Designing a minibinder against a bacterial DUF6915 protein

The chemical problem at this site is how to cover a mostly helical surface where leucines and aromatic rings lie among arginines, glutamines and a histidine. A binder has to bury the greasy side chains without leaving their polar neighbours short of partners. The target is a bacterial DUF6915 domain-containing protein, and the binder has 68 residues in four helices. All structures and binding effects here come from computer prediction, with no laboratory testing.

Target sequence: MAHPYHHAVSSARTFGGQPEEYLPIHNWFDQTKAHLPDVRHRALLHSSFGIFLCEQVFGATLTLATGRQVPVRLIGEQHVREDMGGEIPTVQDWLGDLPLRPWMTRGAARLSEEGT

Starting binder: SLMSIDELFKKGGISKEDFARLVIMQIALAEPESDEDVEELIKFFAKIFGVDVEELKEFMRDFLRELQ

A model of the two together, with the target as the first chain:
């Protein structure tokens, strides 16, 4: 299923150029699917923090083949809004829906312990 | 280029606690079964954040010690 492609089509319609020019950014937002099997994979990147990180990775603008420059922030906001019902959650918005439970720390605790 | 974790908090508008809770919860959702699984996850997160992997590990260890 090519979920990022529909975002790339939306970006091309909104900002010009071709969908393929936007795919690297949209693929980047969905990369957490590889490690996290449910919808909560979005908590890391589908947020205002994720959009900030996107800008750090791709820079402030995407330059299209035509030479037109498109703000990466706007592309990221479009991706997140399309996936989040028109909203851009903060990390705190996500964390309020995913409370930290005692069993959740068992994985991260491996960082503090010697291997068995 | 790599960003320090302090720069990440300032520029990203995220608190130390929220960042650590996010990482803890993402690791938990991945259900790692070994130290190697956690190592791969933390490398993956460090790449996403644009920070040094050893700096991220140290930050997480310090945070976990503070929880005790």
């Amino acid at each position: 299923m090519a979920h990022p492609y529909h975002h790339a089509v939306s970006s091309a319609r909104t900002f010009g150029g071709q969908p393929e020019e936007y795919l690297p950014i949209h693929n980047w937002f969905d990369q957490t699917k590889a490690h996290l099997p449910d919808v909560r994979h979005r908590a890391l990147l589908h947020s205002s923090f994720g959009i900030f990180l996107c800008e750090q990775v791709f820079g402030a603008t995407l330059t299209l083949a035509t030479g037109r420059q498109v703000p990466v922030r706007l592309i990221g906001e479009q991706h997140v809004r399309e996936d989040m019902g028109g909203e851009i959650p903060t990390v705190q918005d996500w964390l309020g829906d995913l409370p930290l439970r005692p069993w959740m720390t068992r994985g991260a605790a491996r960082l503090s312990e010697e291997g068995t | 280029s790599l960003m320090s974790i302090d720069e990440l908090f300032k520029k990203g508008g995220i608190s130390k606690e929220d960042f650590a809770r996010l990482v803890i919860m993402q690791i938990a959702l991945a259900e790692p079964e070994s130290d190697e699984d956690v190592e791969e996850l933390i490398k993956f997160f460090a790449k996403i954040f644009g920070v040094d992997v050893e700096e991220l590990k140290e930050f997480m260890r310090d945070f976990l010690r503070e929880l005790q």

Each mutant is built on, and compared with, the best design so far, called the reference. Mutated positions belong to the binder, and the residues they contact belong to the target.

1. The mutations p.Asp18Asn, p.Ile27Val and p.Ser34Phe replace residues that touch Leu95, lie against Gly107 and Ala108, and graze Arg110, respectively. The mutant is far inferior by the score. It has no reliably predicted placement, so contacts cannot explain the result.

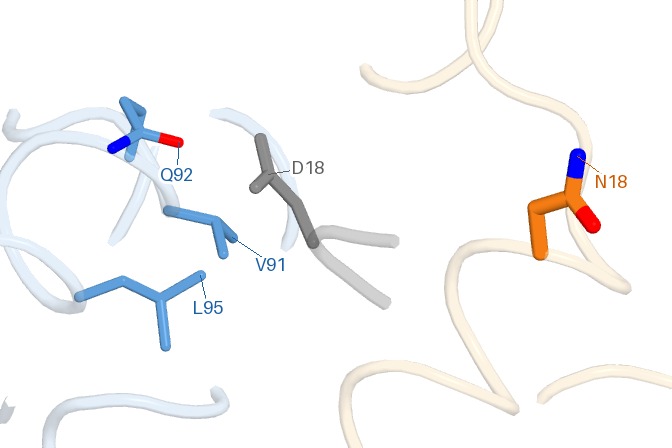
The p.Asp18Asn mutation, overlaid on the reference pose near target Val91, Gln92 and Leu95, with the old side chain gray, the new one orange and target residues blue. Only one of the repeated predictions is pictured each time, with dashes for its possible hydrogen bonds; the text follows the consensus of the predictions, so the two can differ.

2. This mutant combines p.Met25Ile, p.Asp35Pro, p.Lys57Arg and p.Leu64Val. Met25 touches Leu98, Asp35 forms a salt bridge with Arg110, Lys57 grazes Leu111 and Leu64 meets Ala108. The set is predicted to improve binding, and all four are carried forward. Ile25 reaches Leu98, Leu100 and Met104, Val64 adds Ala109, and binder Asp18 gains a hydrogen bond to Gln92. Broader nonpolar packing may outweigh the lost salt bridge.

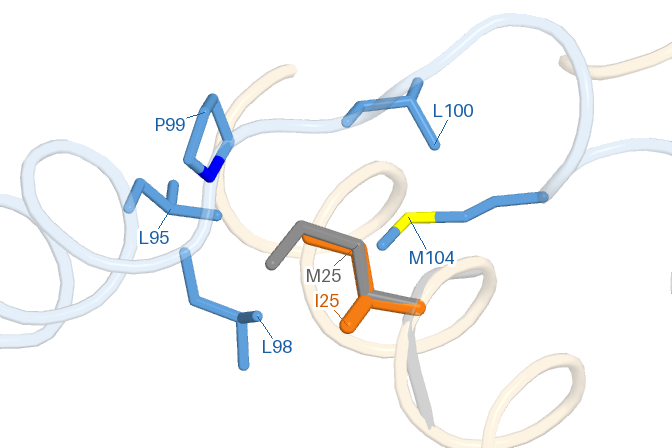
The p.Met25Ile mutation beside target Leu98, Leu100 and Met104.

3. Next come p.Lys11Arg, p.Gln26Met and p.Glu31Arg. Lys11 rests on Phe52, Gln26 touches Leu44 and hydrogen-bonds to the Arg40 backbone, and Glu31 has no steady partner. Superior by the score, this mutant becomes the reference. Arg11 keeps Phe52 and adds a hydrogen bond to Gln56, while Met26 settles against Ala43 and Leu44, a fitting place for a nonpolar chain. Either could contribute; Arg31 remains unengaged.

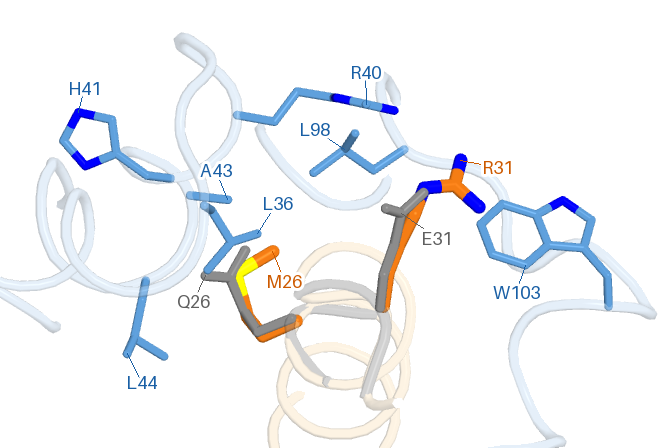
The p.Gln26Met and p.Glu31Arg mutations, with target Arg40, Ala43, Leu44 and Trp103.

4. With p.Gly12Met, p.Ile14Phe and p.Leu22Val, the affected residues are a glycine skimming target Phe49 and Phe52, an isoleucine on target Phe49 and Val91, and a leucine on Ala43, Leu44 and Val91. The combination is predicted to impair binding severely. No dependable pose emerges, so a disturbed hydrophobic fit is only a guess.

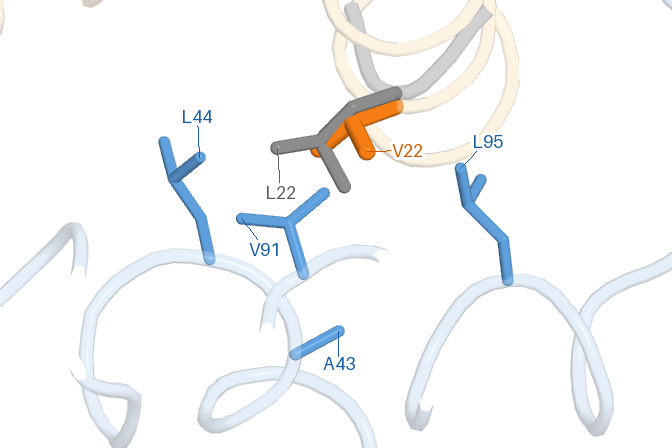
The p.Leu22Val mutation among target Ala43, Leu44, Val91 and Leu95.

5. Here p.Ala28Gly removes a methyl group touching Trp103 and Met104, while p.Arg31Glu and p.Pro35Asp reverse earlier mutations at a contact-free position and beside Arg110. The result is about level by the score, and the reference stays. Gly28 makes only faint contact, and Asp35 restores the salt bridge. Unless these effects cancel, Arg31 and Pro35 probably contribute little to the earlier gains.

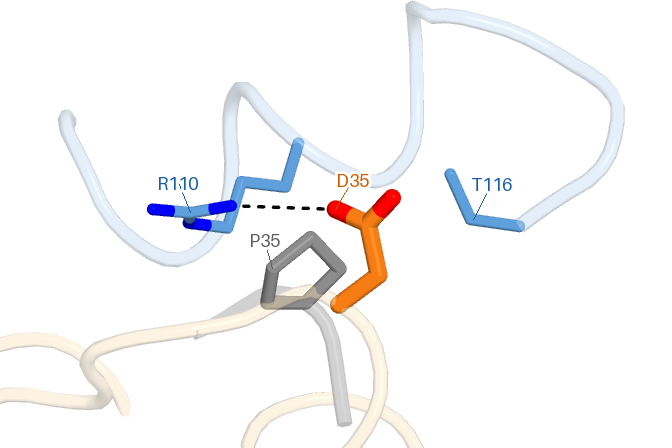
The p.Pro35Asp mutation near target Arg110 and Thr116.

6. The mutations are p.Gly12Tyr, p.Ile24Met, p.Met26Tyr and p.Ala28Met. Gly12 skims target Phe49 and Phe52, Ile24 touches Leu100 and Thr105, Met26 covers Ala43 and Leu44, and Ala28 meets Trp103 and Met104. This mutant is inferior by the score. Both tyrosines make hydrogen bonds, at Ser48 and the Thr32 backbone among others, but Met24 disengages and Met28 loses Trp103. The new bonds apparently cannot repay the lost packing.

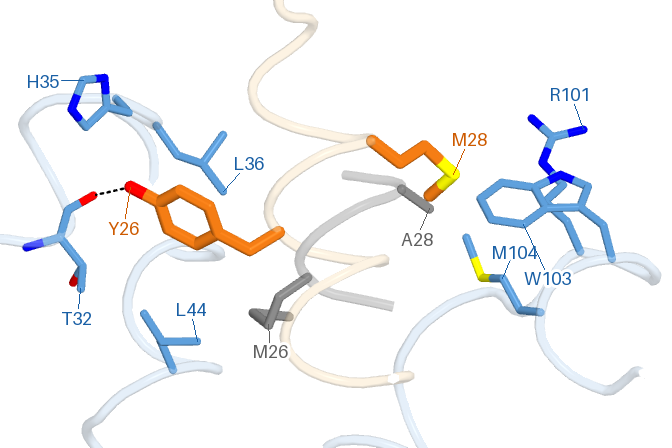
The p.Met26Tyr and p.Ala28Met mutations, with target Thr32, His35, Leu44, Trp103 and Met104.

7. This mutant carries p.Leu29Glu, p.Ala30Lys, p.Phe49Leu and p.Arg57Glu. Leu29 touches Leu36 and Arg40, Ala30 touches His35, binder Phe49 spans target Leu44, Phe49 and Leu53, and Arg57 grazes Leu111. A large impairment of binding is predicted. Glu29 pairs with Arg40 but also approaches the like-charged Asp38, and Leu49 no longer reaches Leu44. Repulsion and thinner packing plausibly outweigh Lys30's new bond to the His35 backbone.

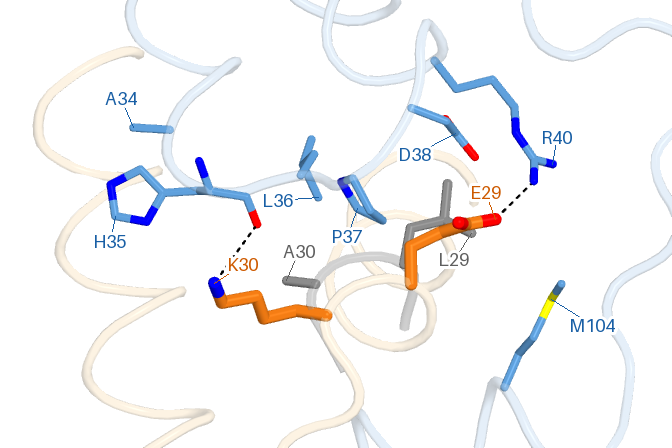
The p.Leu29Glu and p.Ala30Lys mutations near target His35, Asp38 and Arg40.

8. In p.Asp18Leu, p.Pro35Glu and p.Phe45Trp, the outgoing residues respectively bond to Gln92 while touching Leu95, rest on Arg110, and rest on Leu44. By the score, the mutant is far inferior. Leu18 adds Val91 but cannot make the hydrogen bond, and Trp45 extends to Thr32. Glu35 lies near target Glu113 and Glu114, so its extra length over aspartate may bring repulsion.

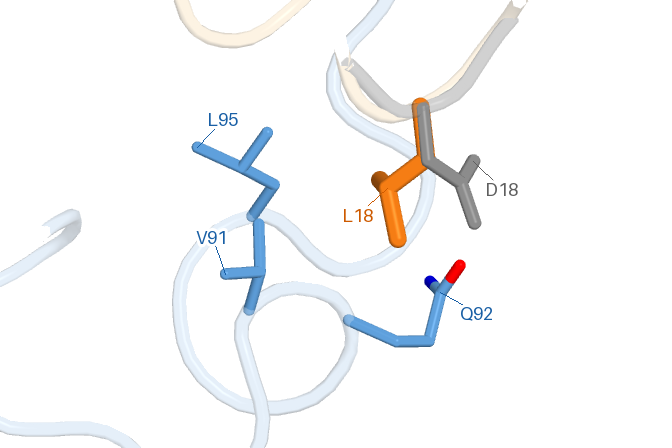
The p.Asp18Leu mutation beside target Val91, Gln92 and Leu95.

9. Next are p.Asp18Trp, p.Ala30Arg, p.Pro35Trp and p.Val64Ser, at positions contacting Gln92 and Leu95, His35, Arg110, and Ala108 and Ala109, in that order. Together they are predicted to impair binding greatly. The tryptophans reach Gly96 and Glu114, and Arg30 bonds to the His35 backbone. However, the Gln92 bond disappears and polar Ser64 scarcely meets the alanines, either of which could be costly.

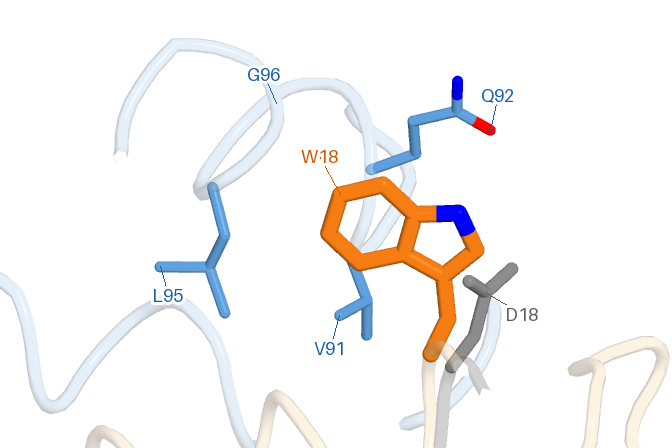
The p.Asp18Trp mutation with target Gln92, Leu95 and Gly96.

10. This set is p.Arg11Ile, p.Ala28Val and p.Ser34Asn. Arg11 engages Phe52 and Gln56, Ala28 touches Trp103 and Met104, and Ser34 brushes Arg110. The mutant proves inferior by the score. Ile11 keeps Phe52 but has no donor for Gln56, a possible cause. Val28 retains both partners, although β-branched residues suit helices less well than alanine.

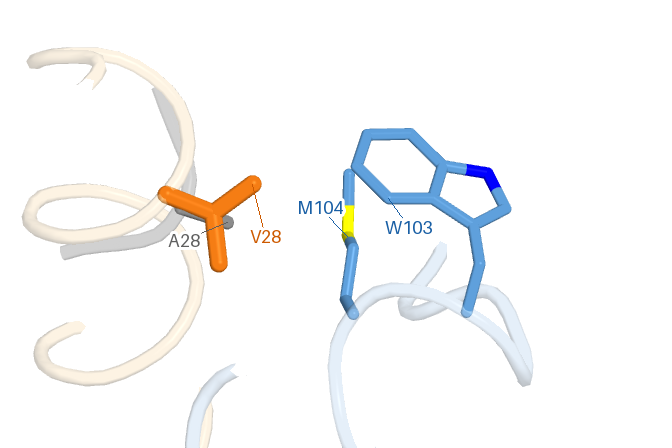
The p.Ala28Val mutation against target Trp103 and Met104.

11. The mutations p.Arg11Val, p.Phe45His and p.Arg65Gln alter the contacts with Phe52 and Gln56, with Leu44, and with Ser112, respectively. They are predicted to impair binding. The Gln56 hydrogen bond goes again, and Gln65 hardly reaches Ser112. His45 still meets Leu44, but a polar ring is probably a poorer partner for leucine.

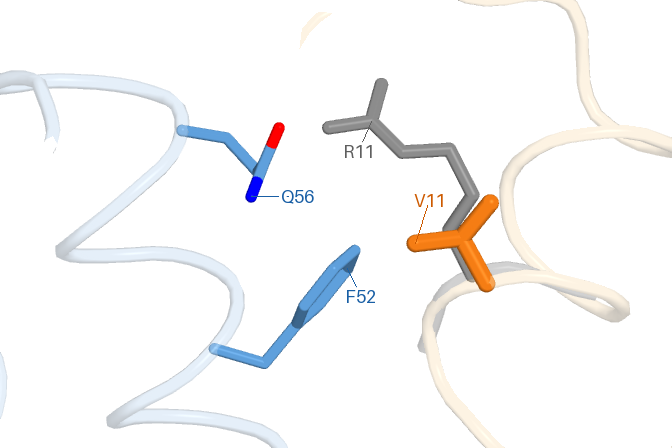
The p.Arg11Val mutation near target Phe52 and Gln56.

12. Here p.Leu8Asn, p.Gly12Asp and p.Phe49Leu converge on target Phe49, which Leu8 covers, Gly12 skims and binder Phe49 touches along with Leu44 and Leu53. The mutant comes out far inferior by the score. Asn8 barely makes contact, Asp12 puts a charge against the ring, and Leu49 loses both leucines. This patch appears to need nonpolar cover.

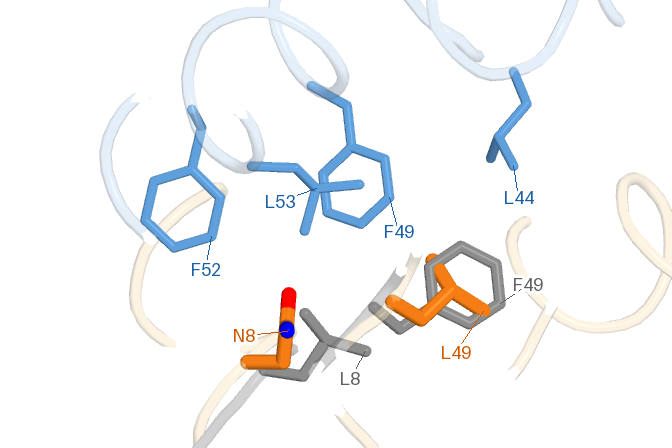
The p.Phe49Leu and p.Leu8Asn mutations, with target Leu44, Phe49, Phe52 and Leu53.

13. This mutant has p.Arg11Lys, p.Ala28Gln and p.Val64Leu, where the reference contacts Phe52 and Gln56, Trp103 and Met104, and Ala108 and Ala109. The prediction is impaired binding. Lys11 keeps the charge but misses Gln56, suggesting that arginine's reach and geometry matter. Gln28 sets an amide against largely nonpolar partners, and Leu64 trades Ala109 for Leu111.

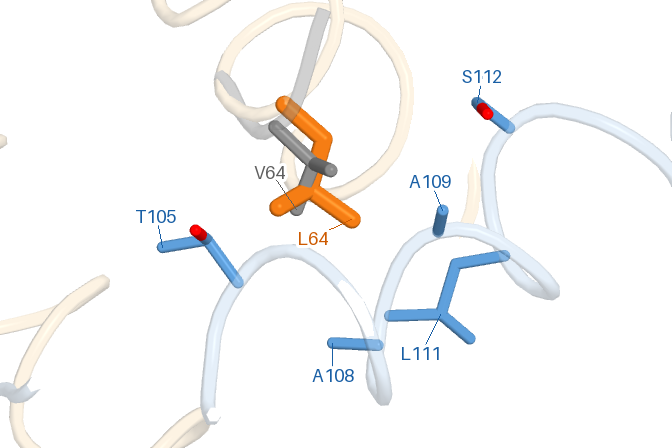
The p.Val64Leu mutation near target Ala108, Ala109 and Leu111.

14. Next, p.Ile25Val shortens a residue touching Leu98, Leu100 and Met104, p.Ala28Ile enlarges one on Trp103 and Met104, and p.Arg65His replaces one on Ser112. The score rates this mutant inferior. Val25 loses Met104 and His65 disengages. Ile28 keeps its partners, yet every enlargement there so far accompanies a decline, hinting at limited room.

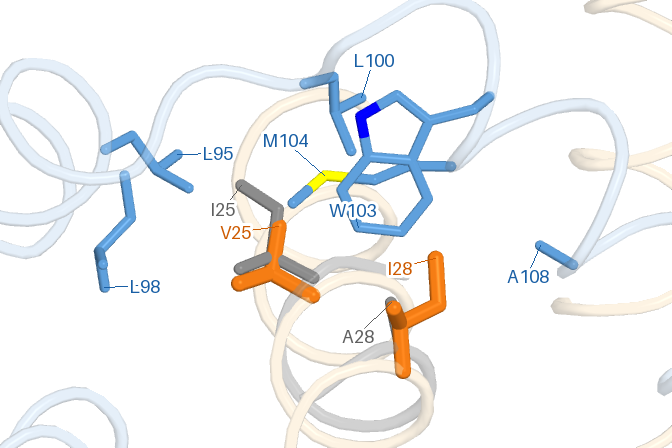
The p.Ile25Val and p.Ala28Ile mutations, with target Leu98, Leu100, Trp103 and Met104.

15. The mutations are p.Phe44Ser, p.Phe49Trp and p.Arg65His. Binder Phe44 covers Gln31, Thr32 and His35, binder Phe49 spans target Leu44, Phe49 and Leu53, and Arg65 touches Ser112. This trio is predicted to impair binding. Ser44 hydrogen-bonds to His35 but abandons the other two, Trp49 loses target Phe49, and His65 again disengages. Phenylalanine's shape seems hard to replace at either position.

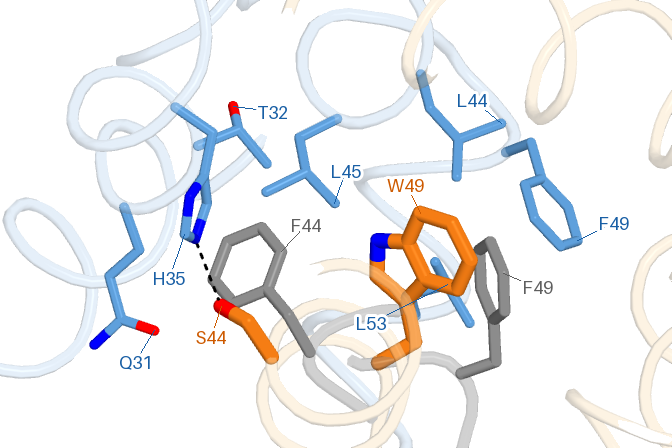
The p.Phe49Trp and p.Phe44Ser mutations, with target Gln31, His35, Leu44, Phe49 and Leu53.

16. This mutant joins p.Arg11Gln, p.Lys16Arg, p.Ile25Phe and p.Val38Leu. Arg11 engages Phe52 and Gln56, Lys16 has no steady partner, Ile25 touches Leu98, Leu100 and Met104, and Val38 meets Gly107, Arg110 and Leu111. It is inferior by the score. Gln11 misses Gln56, Phe25 trades Leu100 for Arg40, and Leu38 loses Gly107. The larger hydrophobes seem to displace packing more than extend it.

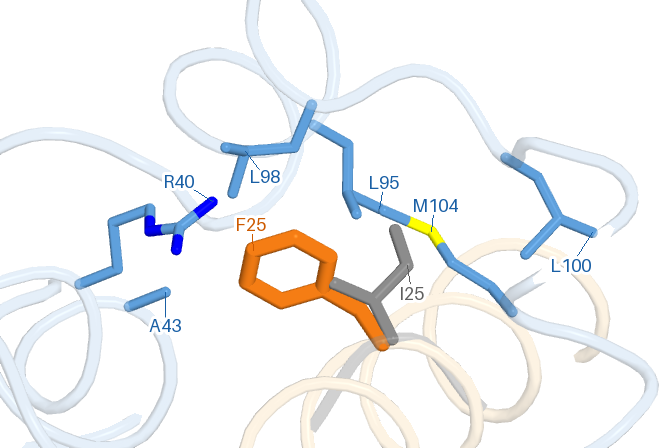
The p.Ile25Phe mutation among target Arg40, Leu98, Leu100 and Met104.

17. Now come p.Asp18Glu, p.Ala30Arg, p.Phe44Tyr and p.Phe49Glu. The originals respectively contact Gln92 and Leu95; His35; Gln31, Thr32 and His35; and target Leu44, Phe49 and Leu53. Binding is predicted to be heavily impaired. Arg30 and Tyr44 find backbone hydrogen bonds, but Glu18 loses the bond to Gln92 and Glu49 retains only Leu53. A carboxylate in that greasy patch is a likely liability.

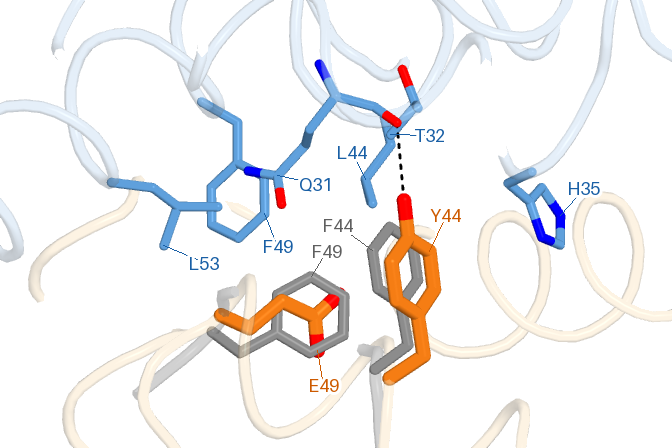
The p.Phe44Tyr and p.Phe49Glu mutations, with target Gln31, His35, Phe49 and Leu53.

18. The set is p.Arg21Lys, p.Leu22Ile, p.Ala30Leu and p.Phe44Ala. Arg21 touches Leu95, Leu22 meets Ala43, Leu44 and Val91, Ala30 touches His35, and Phe44 covers Gln31, Thr32 and His35. By the score, the result is inferior. Lys21 adds Leu100 and Leu30 keeps His35, but Ile22 loses Leu44 and Ala44 detaches, probably leaving too much surface uncovered.

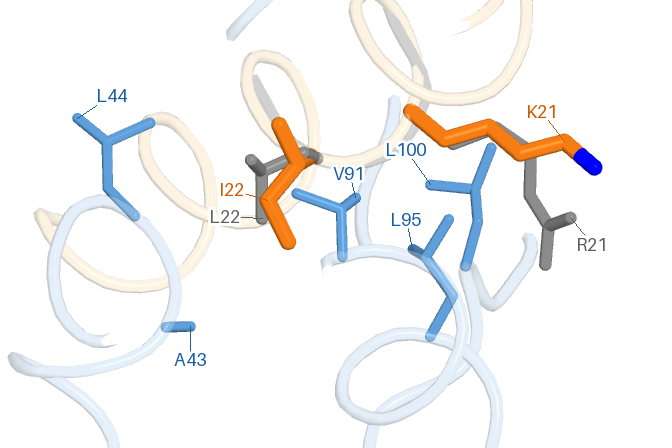
The p.Leu22Ile and p.Arg21Lys mutations near target Leu44, Val91, Leu95 and Leu100.

19. Here p.Met3Phe, p.Gly12Ile and p.Arg21Lys replace residues that touch Phe52, skim target Phe49 and Phe52, and touch Leu95, respectively. These are predicted to impair binding. Phe3 moves to Gln56 and Lys21 to Leu100. Ile12 contacts both rings, but binder Leu8 and Ile14 lose target Phe49 and Arg11 loses its hydrogen bond. Filling the glycine position may push its neighbours away.

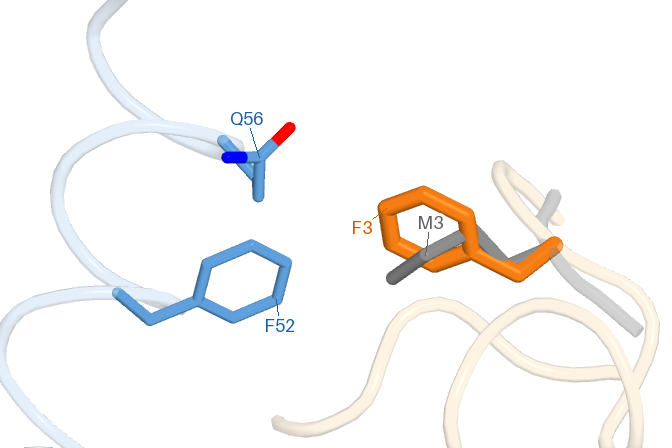
The p.Met3Phe mutation beside target Phe52 and Gln56.

The best design is mutant 3, far superior to the start by the score and with a confidently predicted interface. It carries p.Lys11Arg, p.Met25Ile, p.Gln26Met, p.Glu31Arg, p.Asp35Pro, p.Lys57Arg and p.Leu64Val.

Final binder: SLMSIDELFKRGGISKEDFARLVIIMIALARPESPEDVEELIKFFAKIFGVDVEELREFMRDFVRELQ

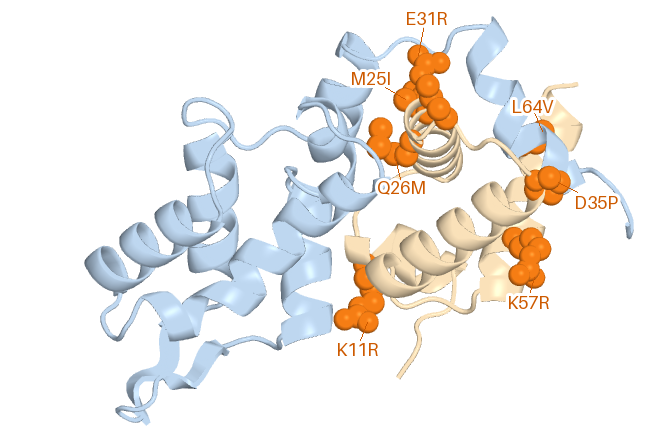
The whole final complex, with the target pale blue, the binder pale orange and side chains that differ from the start as orange spheres.

No mutation is tested alone, so individual preferences are inferences. The predictions favor closely fitted nonpolar side chains on the target's hydrophobic patches. Binder Leu8, Ile14, Phe19 and Phe49 surround target Phe49, while Leu22, Met26 and Phe45 cover target Leu44. Binder Ile24 and Ile25 share the surface from Leu98 to Thr105, Phe44 lies over Gln31, Thr32 and His35, and Val38, Ile42 and Val64 meet the stretch from Gly107 to Leu111.

They also favor two specific polar pairings, binder Arg11 with Gln56 and binder Asp18 with Gln92, which even the conservative lysine and glutamate fail to reproduce. Binder positions 12, 28 and 30 do best when small, and position 35 accepts proline or aspartate. The predictions argue against polar or charged groups on the target Phe49 patch, glutamates near target Asp38, Glu113 or Glu114, and larger side chains that gain a contact at the expense of existing packing.